A nanobody against the ATP synthase epsilon chain

A phenylalanine projects from a β-strand of the Rhodobacterales ATP synthase epsilon chain, offering its ring to a partner amid aliphatic and polar side chains. This surface was the target for a 121-residue nanobody.

Target sequence: MADMMQFDLVSPERKLASGQVRAVQIPGADGDLTAMPEHAATITTLRPGVLTSEGPEGETRFVVTGGFAEITPQGTSVLAERAFPADAEGRAALDVILQEMRSKAANNSGPDKDALDKAADDLERAIASIS

Starting nanobody: QVQLVETGGGLVQPGGSLRLSCAASGFTFSDNIMGWARQVPGKGLEWVSYIFPSGFTYYQDSVKGRFTISRDNAKSTVYLQMNSLKPEDTAVYYCATIRLGGGPDEGGISWGQGTQVTVSS

Predicted structure:
């Protein structure tokens, strides 16, 4: 009991996860972190990356494009801009998103382009990890 | 029974402003995350902004500095002030309430019916 916490992952289109887990690895914009039961309260924004939960049935991986996570001693809640299971269907949708990000970056300059390029690089690495 | 009713949409010229309102009932408003999402024609649904019970807010990059979310717990109402509107902001805007936690049979997202925002010359 004390080694589990509530995990929720939602996107505008659906609720991708809801249940008890031992840990969640979160791609935080200010640095990656692992949320566990009794974690001090924290809110972090997300970078594009792999979000991994460890539950009773093993590890489950998701790719998120952005959003934020609220971590408390009782659980972790992730509200993603876009999120998909790390599988073949998810990869197809994420490839389209990556193309959109690259196109947007190409139409920008300066710090805005740098930020878009960074996000696209992070997403590309996350997609590559699906295999 | 959760009920969310959006108002305030309409037609506006580029550079204009609109204020969306969402009146909520059927749940403890002050405990829930409230948010706005939008569906651009031919595309999927995307989050625009959230506001937590604590007052913490999140904005999608494309609307930062132009949109402001707020809530009035006494009136069980969430607002989205949209300034400097652009044609790309054209979408159906949905109010949402997000209840987290409680396990597999609890938590989730409830949606309103949506309000059309059109930004055009």
């Amino acid at each position: 009991m004390a080694d589990m916490m509530q995990f929720d992952l939602v996107s505008p289109e659906r609720k991708l996860a809801s249940g008890q887990v031992r840990a969640v690895q979160i791609p935080g914009a200010d640095g990656d972190l692992t949320a566990m039961p009794e974690h001090a309260a924290t809110i972090t924004t997300l970078r594009p990356g792999v979000l991994t939960s460890e539950g009773p049935e093993g590890e489950t991986r998701f790719v998120v494009t952005g959003g934020f996570a609220e971590i408390t001693p009782q659980g972790t809640s992730v509200l993603a801009e876009r999120a998909f299971p790390a599988d073949a269907e998810g990869r197809a949708a994420l490839d389209v998103i990556l193309q959109e990000m690259r196109s947007k970056a190409a139409n920008n300059s300066g710090p805005d382009k740098d930020a878009l390029d960074k996000a696209a690089d992070d997403l590309e690495r996350a997609i590559a990890s699906i295999s | 029974q959760v009920q969310l009713v959006e108002t305030g949409g309409g037609l506006v010229q580029p550079g204009g402003s609109l204020r969306l309102s969402c009146a909520a009932s059927g749940f403890t408003f002050s405990d829930n995350i409230m948010g706005w999402a939008r569906q651009v024609p031919g595309k999927g649904l995307e989050w625009v902004s959230y506001i937590f019970p604590s007052g913490f807010t999140y904005y999608q990059d494309s609307v930062k500095g132009r949109f402001t979310i707020s809530r009035d717990n006494a009136k069980s109402t969430v607002y989205l002030q949209m300034n400097s509107l652009k044609p790309e902001d054209t979408a159906v805007y949905y109010c949402a309430t997000i209840r987290l936690g409680g396990g597999p049979d609890e938590g989730g997202i409830s949606w309103g019916q949506g309000t059309q925002v059109t930004v055009s010359s």

Every structure here was computed, and every effect on binding was judged from a prediction model's assessment of the interface rather than measured. Numbering runs sequentially along each chain, without an antibody scheme.

At the start, the nanobody's CDR2 covered target Phe68, CDR3 reached target Asp8, Val10 and Leu79, and framework residues met target Pro12. A script made each set of mutations in the best nanobody so far, called the reference.

The first design carried Y58L/G101H. In CDR2, Tyr58 had rested on target Gly67 and Phe68 and hydrogen-bonded to Glu81, while in CDR3 the Gly101 backbone had bonded to target Asp8. The design was predicted to bind worse. It could not be placed reliably on the target, so no contacts were available to explain the loss.

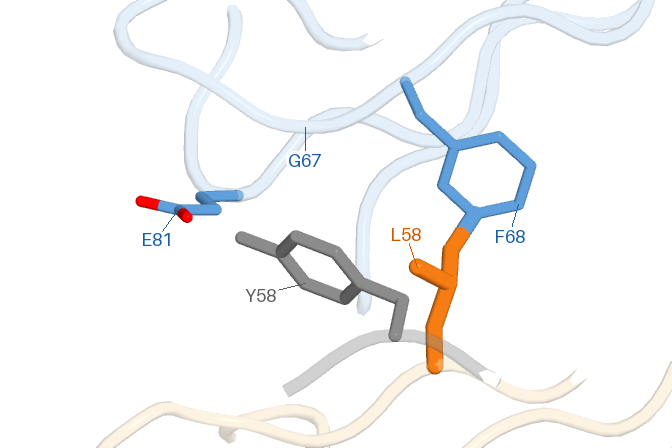
Y58L beside target Gly67, Phe68 and Glu81, with the old side chain gray, the new one orange and target residues blue. These views use one predicted model apiece and draw its polar contacts as dashes; the text counts only contacts that most of the models share.

Y58F/G102Q removed the hydroxyl from the same tyrosine and replaced a CDR3 glycine that had no lasting contact. Predicted binding was essentially unchanged, and the reference stood. Phe58 lay against target Thr45 and Phe68, while Gln102 found no partner. The hydrogen bond to target Glu81 therefore seemed dispensable.

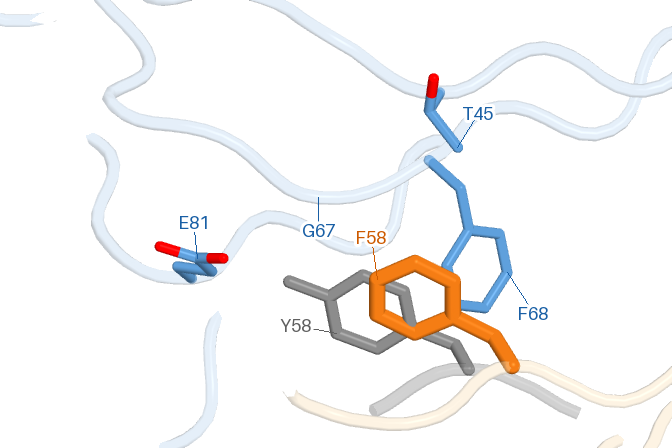
Y58F with target Thr45, Gly67, Phe68 and Glu81.

T57E/I98V altered Thr57, a CDR2 residue without a steady partner, and Ile98 in CDR3, which touched target Leu79. The pair was predicted to improve binding and became the reference. Glu57 remained unengaged, and Val98 met target Val10. The smaller side chain may have fitted this hydrophobic patch more easily, but neither mutation was tested alone.

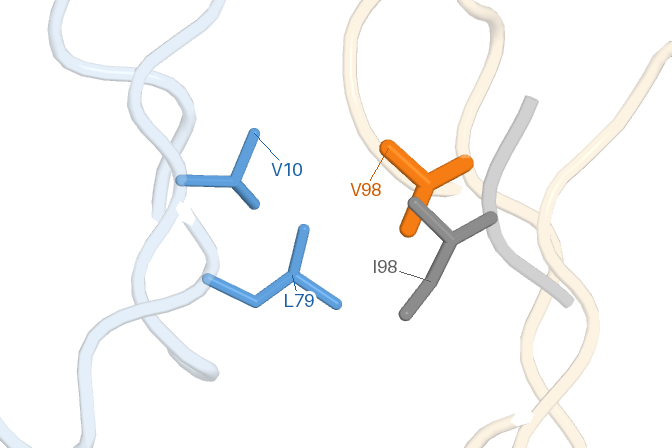
I98V with target Val10 and Leu79.

Next came Y50W/F56L/L100I. Tyr50 had contacted target Phe68 and Leu79, also hydrogen-bonding to the latter's backbone. Phe56 had touched target Ile43 and Phe68, and Leu100 target Ser77. Predicted binding was greatly improved, and all three mutations were carried forward. In a shifted pose, Trp50 covered target Phe68 and Leu79, Leu56 lay across target Ala41, Thr42, Ile43 and Glu70, and Ile100 made only glancing contacts. Framework Trp47 left target Ser11 and gained Phe68 and Ala80. A broader ring at 50 and a smaller residue at 56 plausibly let the surfaces settle together, though the credit belonged to the set.

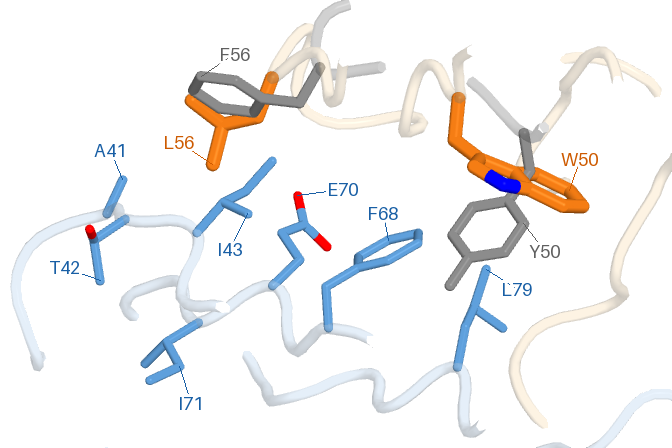
F56L and Y50W with target Ala41, Thr42, Ile43, Phe68, Glu70, Ile71 and Leu79.

I33L/E106L changed Ile33 in CDR1, which grazed target Ser77 and Leu79, and Glu106 in CDR3, which grazed target Glu13 and Arg14. The mutations were predicted to impair binding. Leu33 still brushed target Leu79, Leu106 had no stable contact, and CDR3 lost backbone hydrogen bonds to target Lys15 and Ser18. Removing an acid near basic target residues may have loosened the loop.

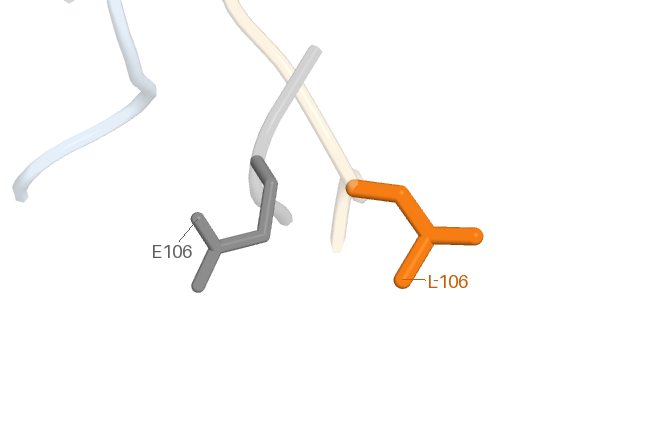
E106L, with the old binder superimposed on the new pose and no target residue near enough to draw.

In F52Y/V98I/I100Q, the replaced Phe52 had sat against target Ile43, Phe68 and Glu70, and Val98 against target Val10 and Leu79. Ile100 had skimmed target Gln6, Asp8, Lys15 and Ser77. This design was predicted to bind far worse and yielded no dependable pose. Added polarity at 52 or 100 might have been costly to bury, but no contacts could confirm this.

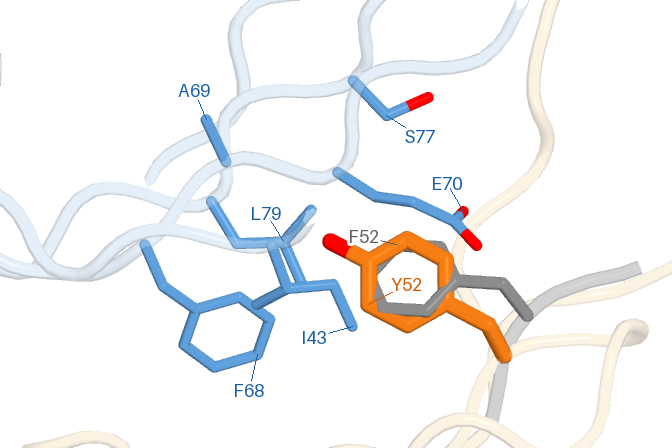
F52Y with target Ile43, Phe68, Ala69, Glu70, Ser77 and Leu79.

I33N alone replaced the CDR1 isoleucine that lightly touched target Ser77 and Leu79. Predicted binding was improved, making this the new reference. Asn33 itself held no steady contact. Elsewhere, framework Trp47 gained hydrogen bonds to the backbone of target Leu79 and Ala80, and Leu45 met target Pro12, although some CDR2 and CDR3 contacts lapsed. The benefit was probably indirect, arising from a better seating of the framework.

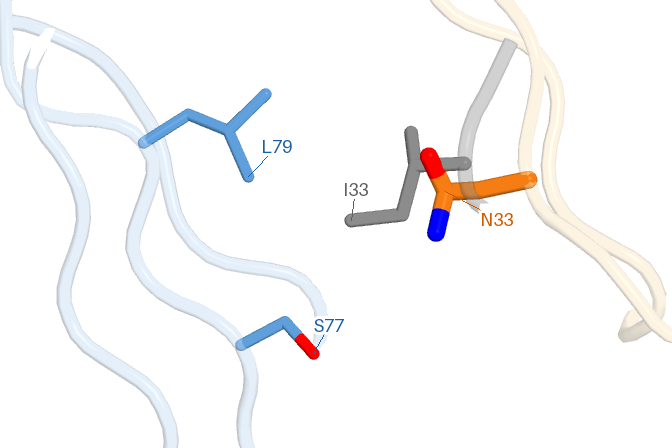
I33N with target Ser77 and Leu79.

Y58K/G101Q replaced Tyr58, now resting on target Ile43, Thr45 and Phe68, and Gly101, whose backbone now bonded to target Asp8, Lys15 and Ser18. Predicted binding was sharply reduced. The pose moved, leaving Lys58 with only target Phe68 and Gln101 against target Gln6, without the glycine's hydrogen bonds. Both the lost ring and the disturbed loop could have contributed.

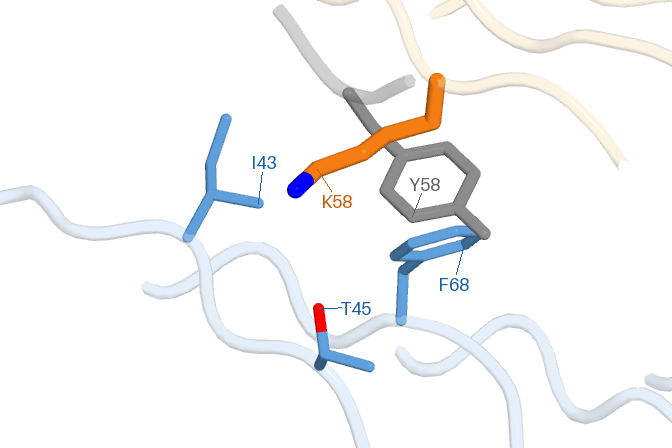
Y58K with target Ile43, Thr45 and Phe68.

W50L/I100K/G101Y changed the same glycine together with Trp50, which covered target Phe68 and Leu79, and Ile100, which leaned on target Gln6 and Asp8. The combination was predicted to impair binding severely, and its placement was uncertain. A smaller hydrophobe at 50 and crowding in CDR3 were plausible causes that could not be separated.

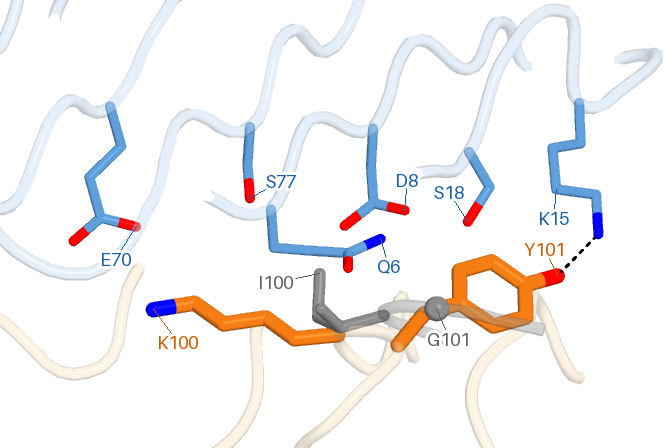
G101Y and I100K with target Gln6, Asp8, Lys15, Ser18, Glu70 and Ser77.

G101N/D105N/I109L lay wholly within CDR3, replacing the hydrogen-bonded glycine, the unengaged Asp105, and Ile109, which touched target Val10. The design was predicted to bind much worse. Neither asparagine held a contact, Leu109 only brushed target Ser11 and Pro12, and the binder's Arg99 lost its backbone bond to target Lys15. The loop appeared to have lost its fit along the target strands.

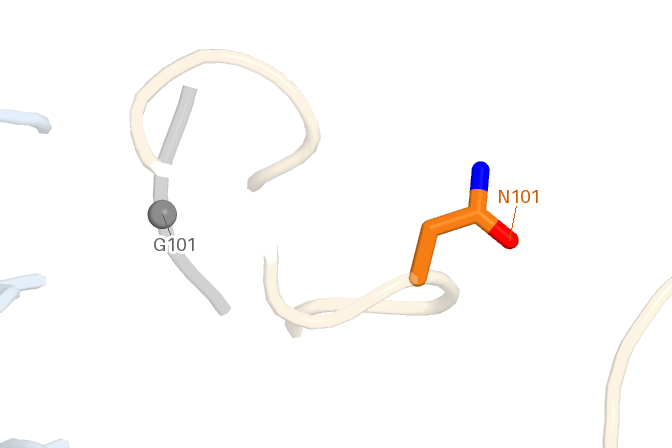
G101N, with the old binder overlaid on the new pose and no target residue within drawing range.

S54T added a methyl group to a CDR2 serine that hydrogen-bonded to target Glu70. Predicted binding stayed about the same, and the reference kept its serine. Thr54 made the same bond, suggesting that either hydroxyl side chain could serve.

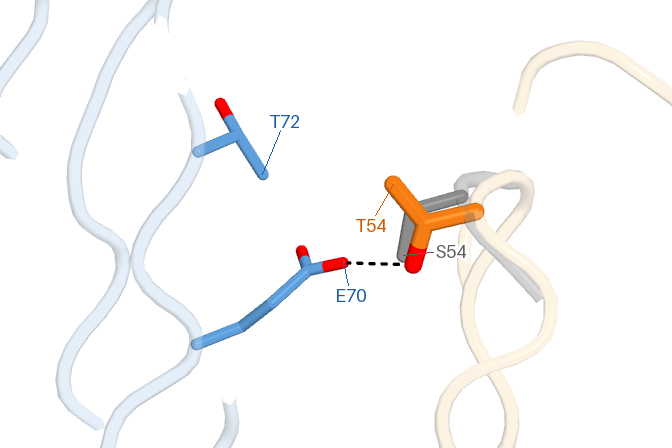
S54T with target Glu70 and Thr72.

W50Y/D105E/I109S restored tyrosine where Trp50 met target Phe68 and Leu79, lengthened the unengaged Asp105, and replaced Ile109 beside target Val10. Predicted binding was greatly reduced. Tyr50 kept the tryptophan's partners, Glu105 stayed free, and Ser109 merely grazed target Ser11 and Pro12. The binder's Trp47 lost its bond to target Leu79 and its contact with Ala80, and Tyr58 lost target Ile43. Less nonpolar bulk at 50, 109 or both probably unsettled the wider interface.

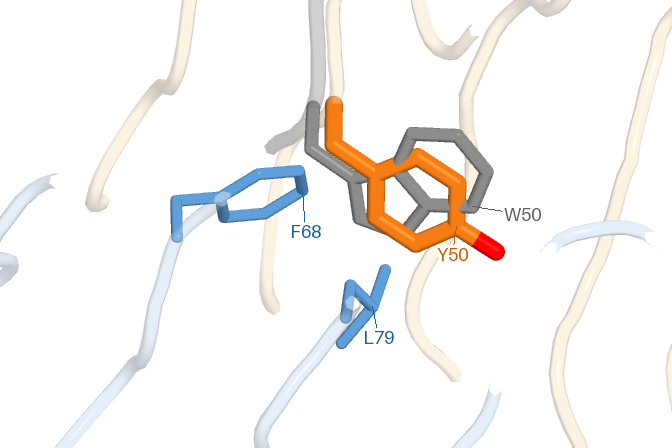
W50Y with target Phe68 and Leu79.

G101S changed only the glycine whose backbone bonded to target Asp8, Lys15 and Ser18. It was predicted to impair binding. Ser101 kept none of those bonds, and the binder's Tyr58 parted from target Ile43. Glycine fits tight spaces and adopts backbone angles that other residues resist. Either property could explain why even serine was disfavored, as was every design with a larger residue here.

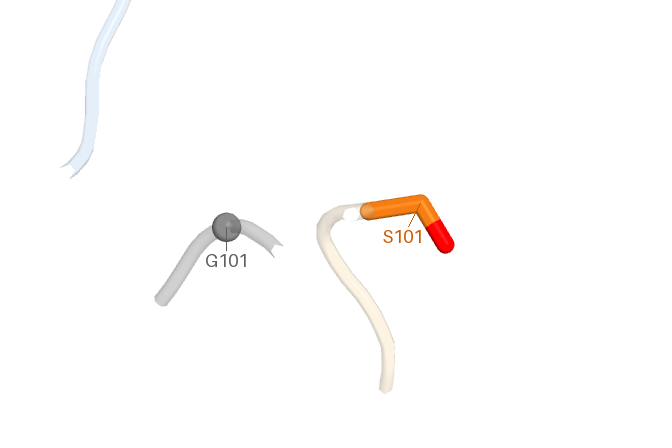
G101S, with the old binder placed on the new pose and no target residue close enough to show.

V98I/I100V/I109V exchanged β-branched residues in CDR3. Val98 had touched target Val10 and Leu79, Ile100 target Gln6 and Asp8, and Ile109 target Val10. Predicted binding was little changed, so the reference remained. Ile98 kept the same partners, while Val100 and Val109 made only faint contacts. These positions seemed to tolerate small changes in size, although opposing effects could have cancelled.

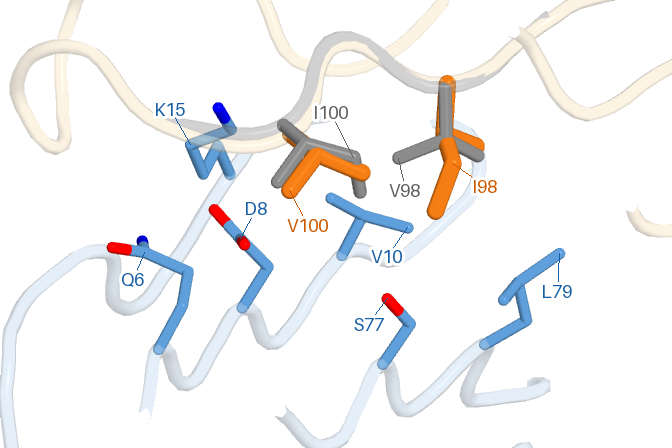
I100V and V98I with target Gln6, Asp8, Val10, Lys15, Ser77 and Leu79.

Y58I replaced the ring that spanned target Ile43, Thr45 and Phe68. This design was predicted to bind far worse. Ile58 reached target Ile43 and Phe68 but not Thr45, and framework Trp47 lost its hold on target Pro12 and Leu79. Since phenylalanine had been tolerated earlier, the position seemed to need a flat aromatic surface more than hydrophobicity alone.

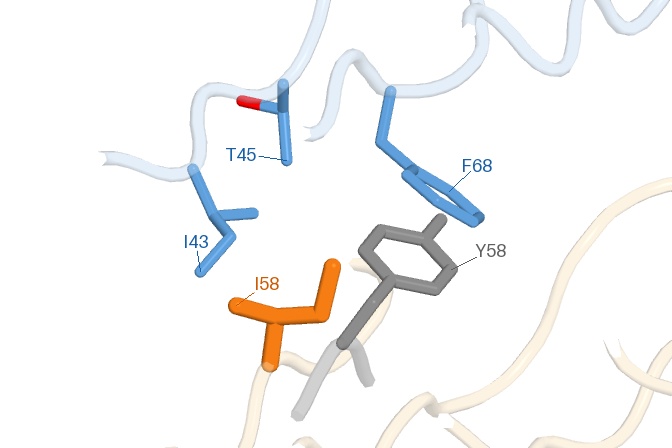
Y58I with target Ile43, Thr45 and Phe68.

The best design was thus the reference established by I33N. It carried I33N/Y50W/F56L/T57E/I98V/L100I and was predicted to bind far better than the starting nanobody, with a confidently modelled interface.

Final nanobody: QVQLVETGGGLVQPGGSLRLSCAASGFTFSDNNMGWARQVPGKGLEWVSWIFPSGLEYYQDSVKGRFTISRDNAKSTVYLQMNSLKPEDTAVYYCATVRIGGGPDEGGISWGQGTQVTVSS

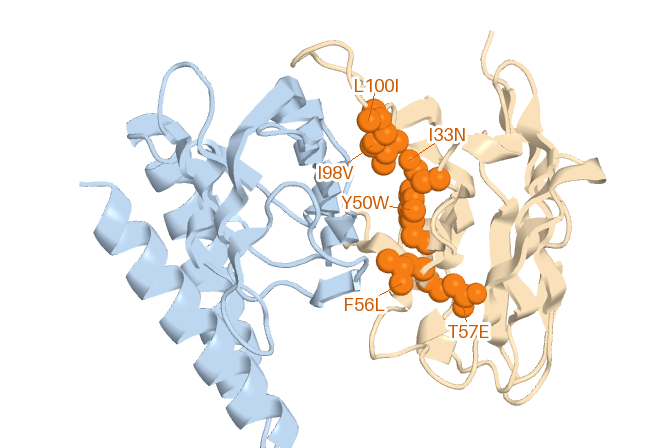
The whole final complex, with the target pale blue, the binder pale orange and side chains that differ from the start as orange spheres.

Overall, the predictions favored an aromatic cluster over target Phe68 and its neighbors Ile43 and Leu79, built from the binder's Trp47, Trp50, Phe52 and a ring at 58. Around it, the favored binder placed leucine at 56, a small hydroxyl residue at 54 facing target Glu70, and asparagine rather than an aliphatic residue at 33. Framework Leu45, Trp47 and Trp111 enclosed target Pro12. In CDR3, the predictions favored valine or isoleucine at 98, 100 and 109, and glycine at 101 for backbone bonds to target Asp8, Lys15 and Ser18. They argued most directly against a nonaromatic residue at 58 or a side chain at 101. Shrinking Trp50 and adding polarity at 52, 100 or 109 also looked unfavorable, though only on the evidence of combined mutations.